Engineer: The target is a Spore coat protein U/FanG domain-containing protein from Rhodobacterales, possibly a single domain of it: MAALMGAMLAVAVPAHAADTVTSNLGVSAVVLDTCTLNAATALSFASIDNSAPTSQAVPGSLAVVCTSTRSGISVSLGAGENASGGTRRMISTDGNYLPYSVYADAGHSSAVAAAENIYSGDVTAAIPLVIPVYGQIPAGSYNAGLYSDTILVTLTY

The starting nanobody is: QLQLVESGGGLVQAGGSLRLSCTASGRTFLMGWFRQGPGKEREFVALITVDEGNTYYADSVKGRFTISRDNAKNTLYLQMNSLKSEDTAVYYCAAEPDVYSRSNRKWYWGKGTRVTVSS

Where do they meet?

Analyst: On target strands and neighbouring loops. Numbering runs sequentially along each chain, without an antibody scheme. The binder's F29, L30, F34, F44, L47 and Y56 cover a nonpolar patch around target I127, P128, V130 and P132. In CDR2, N54 meets target A40 and T41. CDR3 reaches target A104, D105 and the stretch from S110 to D122. All structures and outcomes here are computed predictions, untested by experiment.

Engineer: What does the binder edit R102K do?

Analyst: Predicted binding is far weaker. The CDR3 arginine lies against target A104 and I118, forms a salt bridge with E116, and hydrogen-bonds to S110 and nearby backbone. The lysine variant cannot be placed reliably. Lysine keeps the charge, so arginine's flat, hydrogen-bonding guanidinium group probably matters. The start remains the working design.

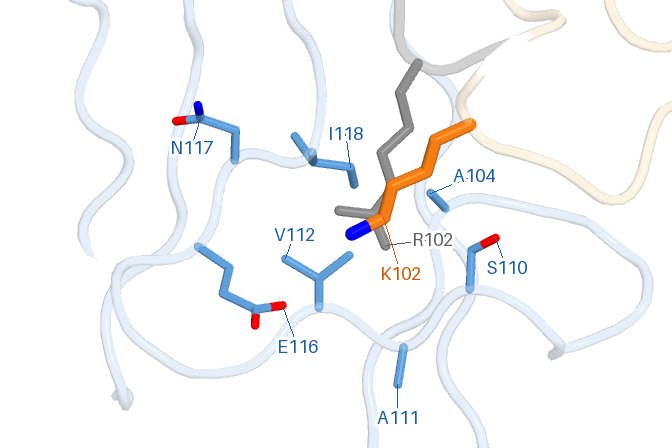
R102K near target S110, E116 and I118, with the old side chain gray, the new one orange and target residues blue. Here and below, any dashes link polar atoms that lie close in one sampled model; the text goes by what most predictions agree on, which may be fewer bonds.

Engineer: And F29W with L47T?

Analyst: The pair is predicted to be damaging and is dropped. F29, in CDR1, rests on target V130 and P132, and L47, at the base of CDR2, on P128. The variant's position is uncertain. Tryptophan may be too bulky, or threonine too small and polar, but this trial cannot separate them.

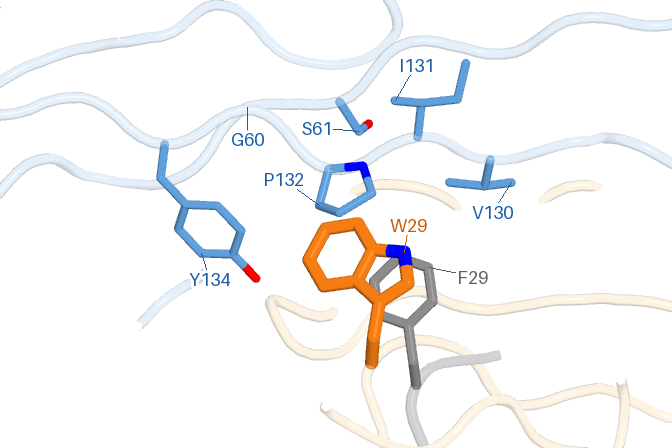
F29W beside target V130, P132 and Y134.

Engineer: What about Y100P?

Analyst: Predicted affinity increases, and Y100P enters the working design. Tyrosine leans on target A104 and D105, whereas proline meets P132. Binder R105 gains contact with target Y119 and L129, R102 trades bonds to the S110 and A111 backbone for bonding to that of I118, and N104 loses a hydrogen bond to D122. Proline's constrained backbone may settle CDR3 into a better-fitting shape.

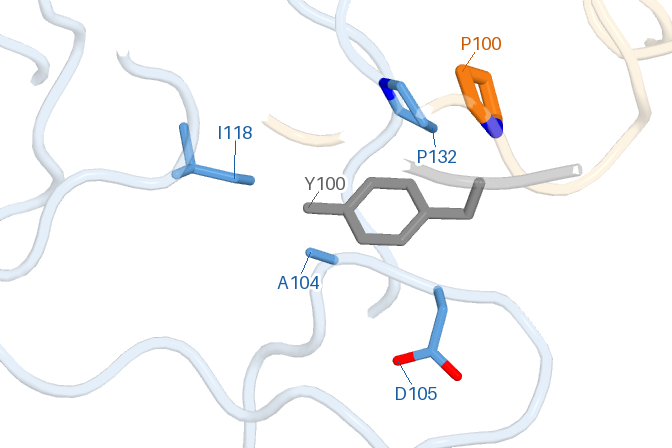
Y100P among target A104, D105, I118 and P132.

Engineer: How does S103T fare?

Analyst: It is predicted to be tolerated, without gain, so serine stays. Either residue only grazes target Y119 and S120, which may leave the added methyl little to do. A new backbone hydrogen bond between binder N104 and target S120 brings no evident benefit.

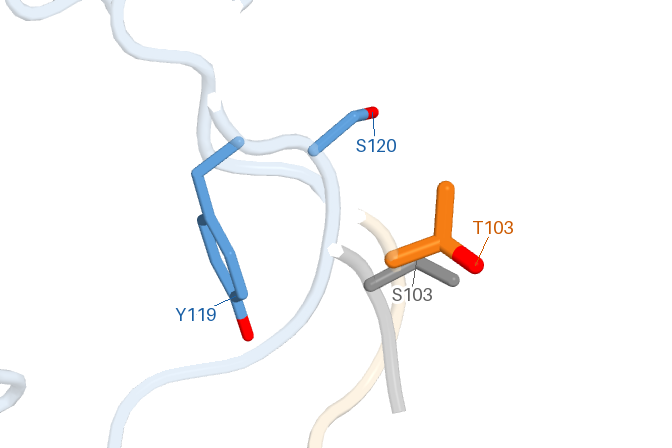
S103T next to target Y119 and S120.

Engineer: And D98G together with V99T?

Analyst: This is a better predicted binder, and both CDR3 edits carry forward. Aspartate's faint contact with target Y134 disappears, while threonine, like valine, only brushes D105. Farther away, binder E52 gains contact with target T41. These small changes do not explain the gain or show which edit supplies it.

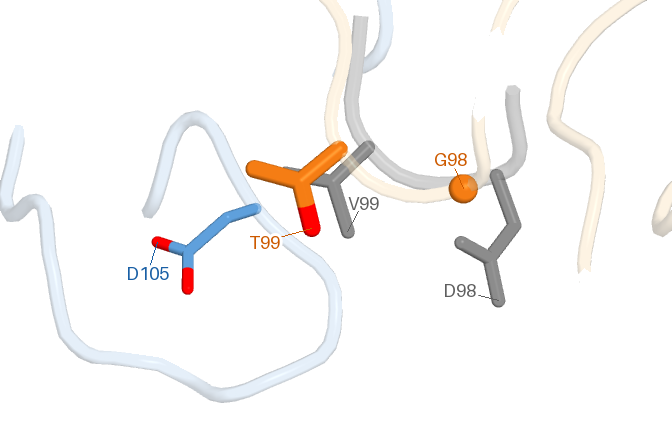
D98G and V99T with target D105.

Engineer: What happens with L47F and R102T?

Analyst: Predicted affinity decreases sharply, and neither is kept. No dependable bound arrangement emerges. Threonine is too short to replace arginine's links to target S110 and E116, and phenylalanine might crowd P128. The earlier lysine result casts suspicion on position 102, though both edits could contribute.

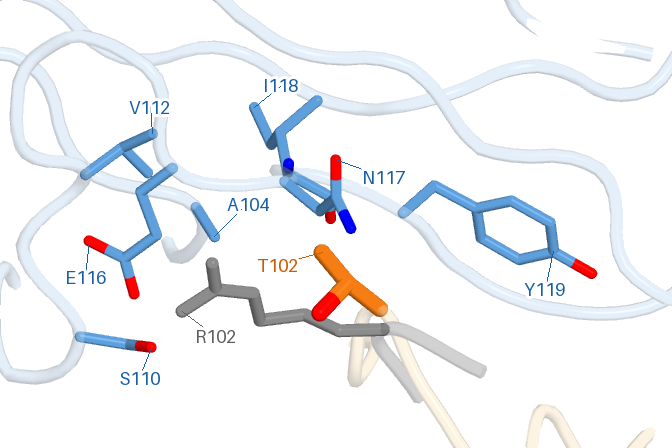
R102T overlaid on the earlier design's pose, near target S110, E116 and I118.

Engineer: And F29L with R102K?

Analyst: That variant is a far poorer predicted binder, so the working design stands. Its placement is unresolved, leaving open whether leucine can cover target V130 and P132 as phenylalanine does. R102K alone is already very damaging in the starting design, so this says little about F29L.

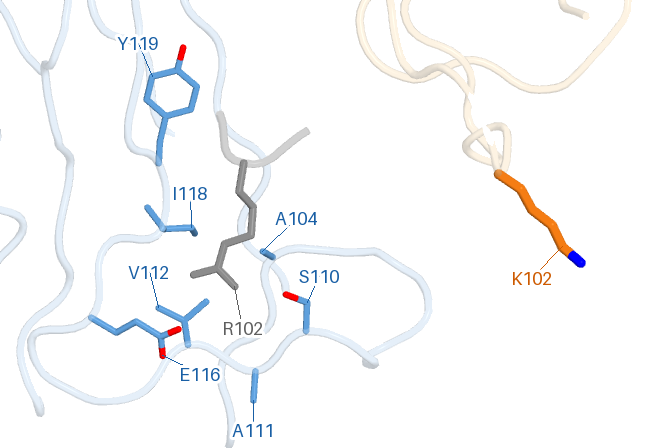
R102K superimposed on the earlier design's pose, with target A104, S110, E116 and I118.

Engineer: What does S101W do?

Analyst: It is predicted to weaken binding greatly and is discarded. Serine makes only glancing contact with target Y119, yet with tryptophan the model finds no convincing fit. A large ring here may collide with the target or distort CDR3 beside R102. Light contact does not guarantee spare room.

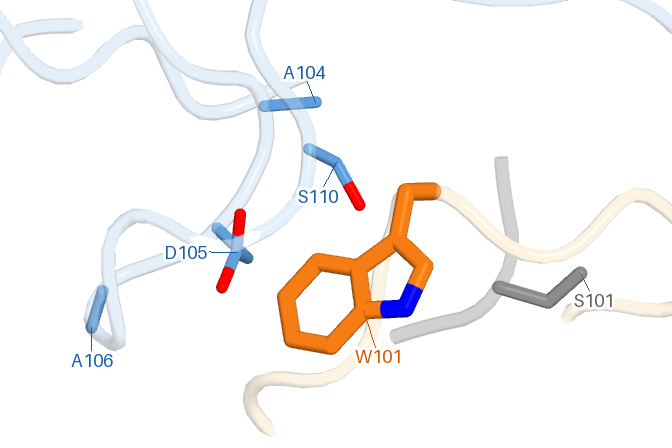
S101W near target A104, D105, A106 and S110.

Engineer: How about S103T on the current working design?

Analyst: Predicted binding is essentially unchanged, and the edit is left out. Serine's slight contact gives way to a backbone hydrogen bond to target Y119, while binder F44 loses contact with target I127. An added hydrogen bond need not improve the interface as a whole.

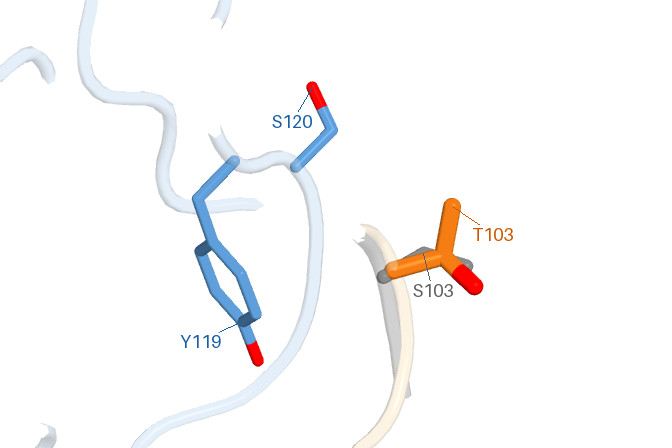
S103T alongside target Y119 and S120.

Engineer: And E52Y?

Analyst: It is predicted to be tolerated but no better, so E52 remains. This CDR2 glutamate lies against target T41, P59 and G60 and hydrogen-bonds to the G60 backbone. Tyrosine still covers T41 and P59 and bonds to the P59 backbone instead. A negative charge therefore seems unnecessary here.

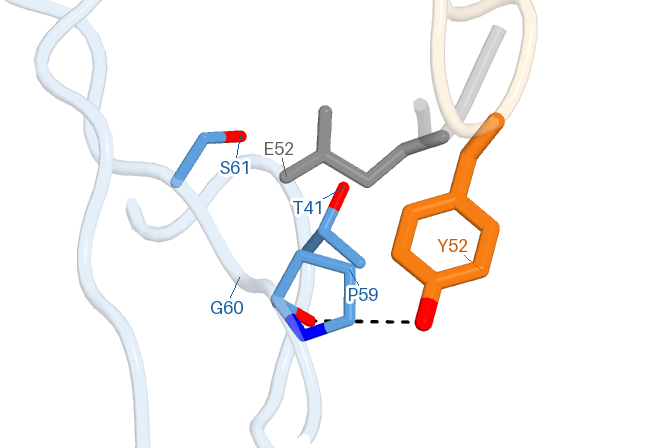
E52Y beside target T41, P59, G60 and S61.

Engineer: What about R102G?

Analyst: Predicted binding is much weaker, and arginine stays. The variant has no trustworthy docked position. Glycine offers no side chain to cover target A104 and I118 or pair with E116, and it may also loosen the loop.

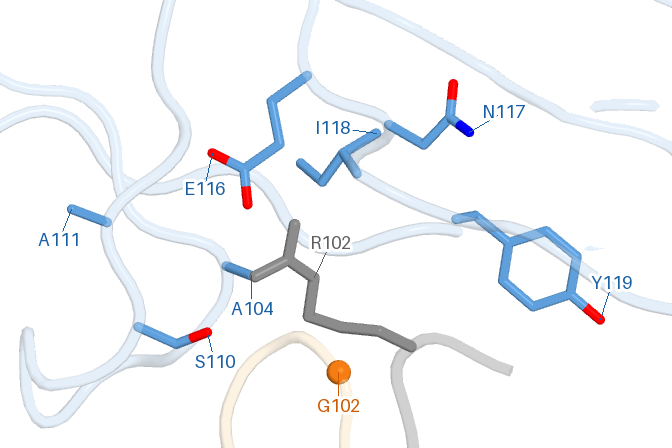
R102G laid onto the earlier design's pose, near target A104, E116 and I118.

Engineer: And E52T combined with R102I?

Analyst: Predicted affinity decreases, so both are set aside. Threonine retains contact with target T41, P59 and G60 but loses the hydrogen bond to the G60 backbone. Isoleucine only skims A104 and I118 through S120, without arginine's salt bridge or hydrogen bonds, and binder R105 leaves target L129. The loss of arginine is the likelier cause, although neither edit is isolated.

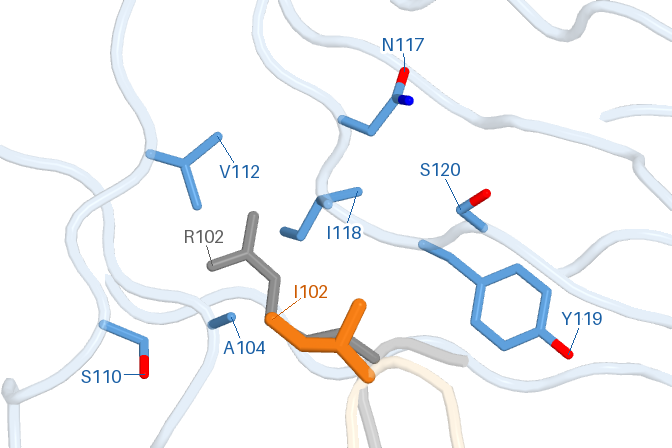
R102I among target A104, I118, Y119 and S120.

Engineer: How does N54T fare?

Analyst: It is predicted to be advantageous and joins the working design. Asparagine at this stage hydrogen-bonds to target T41 and S61, whereas threonine scarcely reaches A40 and T41. Binder E52 takes over the bonds to T41 and S61, and D51 bonds to target Y134, although F44 loses contact with I127. The shorter side chain may help by letting its CDR2 neighbours sit better.

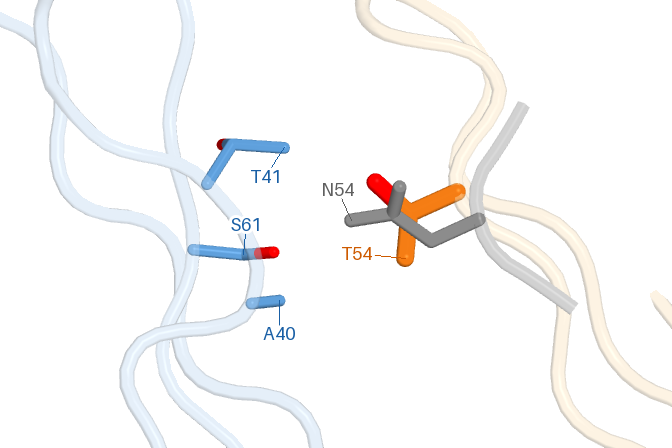
N54T with target A40, T41 and S61.

Engineer: What does the reversion G98D do?

Analyst: Predicted affinity holds about level, so glycine is retained. Aspartate turns a marginal contact with target A106 into close packing and a hydrogen bond to its backbone. Binder P100 shifts from target P132 to D105 and S110, R102 gains V112 but loses its bond to the I118 backbone, and R105 leaves Y119. Since glycine is dispensable here, V99T may account for the earlier paired gain, though the background now differs.

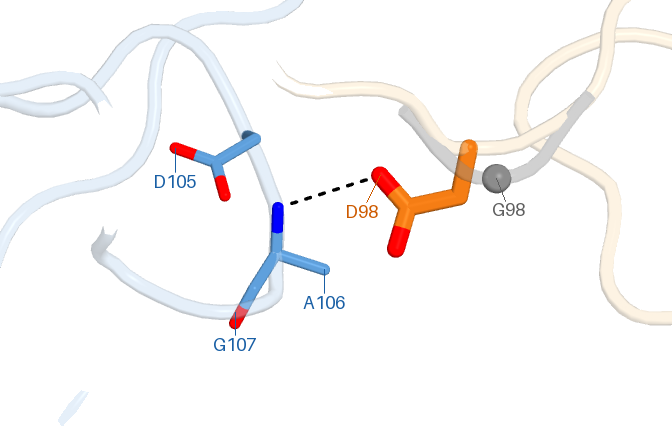
G98D near target D105, A106 and G107.

Engineer: And S103T with T54 in place?

Analyst: Predicted binding is again about the same, and S103 is kept. Both side chains stay at the fringe of target Y119 and S120. Binder N104 adds a hydrogen bond to the target D122 backbone, to no apparent effect.

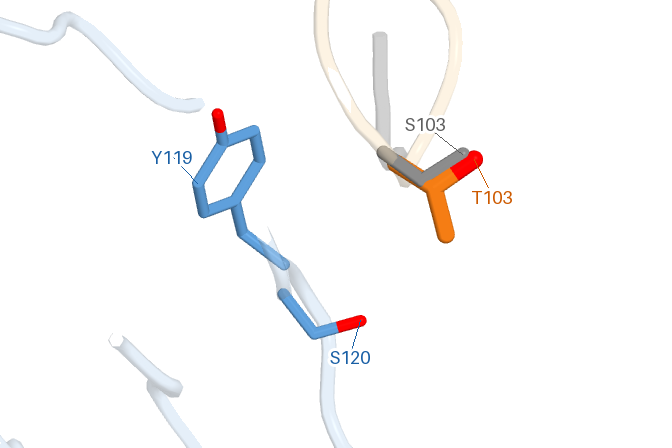
S103T by target Y119 and S120.

Engineer: What about P100L?

Analyst: It is predicted to weaken binding, so proline stays. Leucine meets target D105 instead of P132, much as tyrosine does. Binder R105 loses target Y119 and L129, and R102 its bond to the I118 backbone, while N104 gains hydrogen bonds to Y119 and D122. G98D gives up the P132 contact without penalty, so proline's value probably lies more in loop shape, perhaps in keeping R105 against L129.

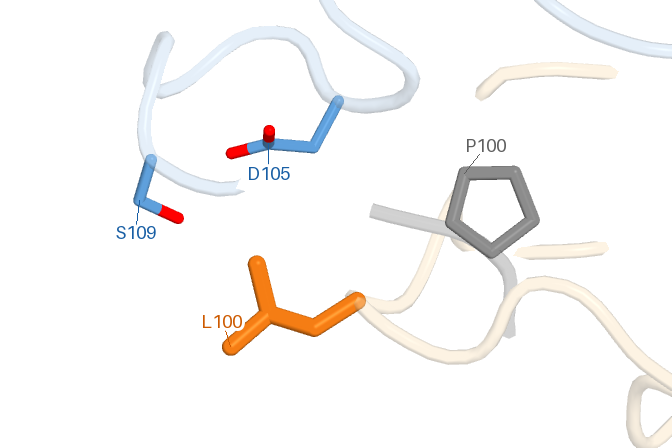
P100L near target D105 and S109, with the old binder laid onto the new pose.

Engineer: Which design comes out best overall?

Analyst: The one carrying N54T, D98G, V99T and Y100P. It is a far better predicted binder than the start, with a confidently modelled interface. Its sequence is: QLQLVESGGGLVQAGGSLRLSCTASGRTFLMGWFRQGPGKEREFVALITVDEGTTYYADSVKGRFTISRDNAKNTLYLQMNSLKSEDTAVYYCAAEPGTPSRSNRKWYWGKGTRVTVSS

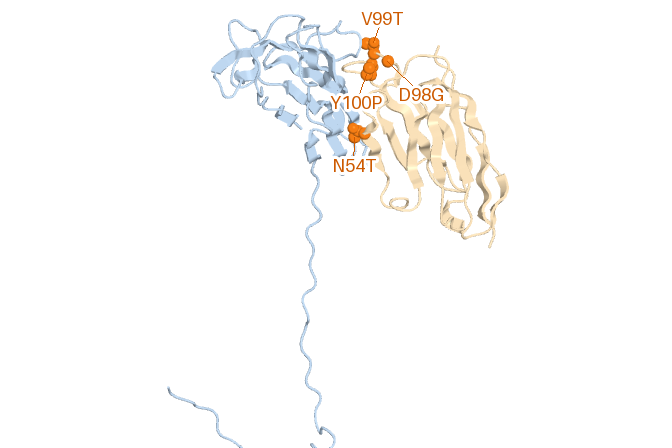
The whole final complex, with the target pale blue, the binder pale orange and side chains that differ from the start as orange spheres.

Engineer: So what does this target want from a binder?

Analyst: Above all, the predictions favor arginine at binder position 102, spanning target A104 and I118 and bonding to S110, E116 and nearby backbone. Every variant replacing it fares worse, even with lysine. Around it they favor proline at 100, a small residue such as serine at 101 and possibly threonine at 99, with R105 lying against target L129.

In CDR2 they favor threonine over asparagine at 54, leaving D51 and E52 to bond with target Y134, T41 and S61. Position 52 also accepts tyrosine, 98 takes glycine or aspartate, and 103 serine or threonine.

Binder F29, L30, F34, F44, L47 and Y56 supply nonpolar cover for target I127, P128, V130 and P132, though none is varied alone. The predictions argue against losing R102, placing tryptophan at 101, using leucine or tyrosine at 100, and combining F29W with L47T.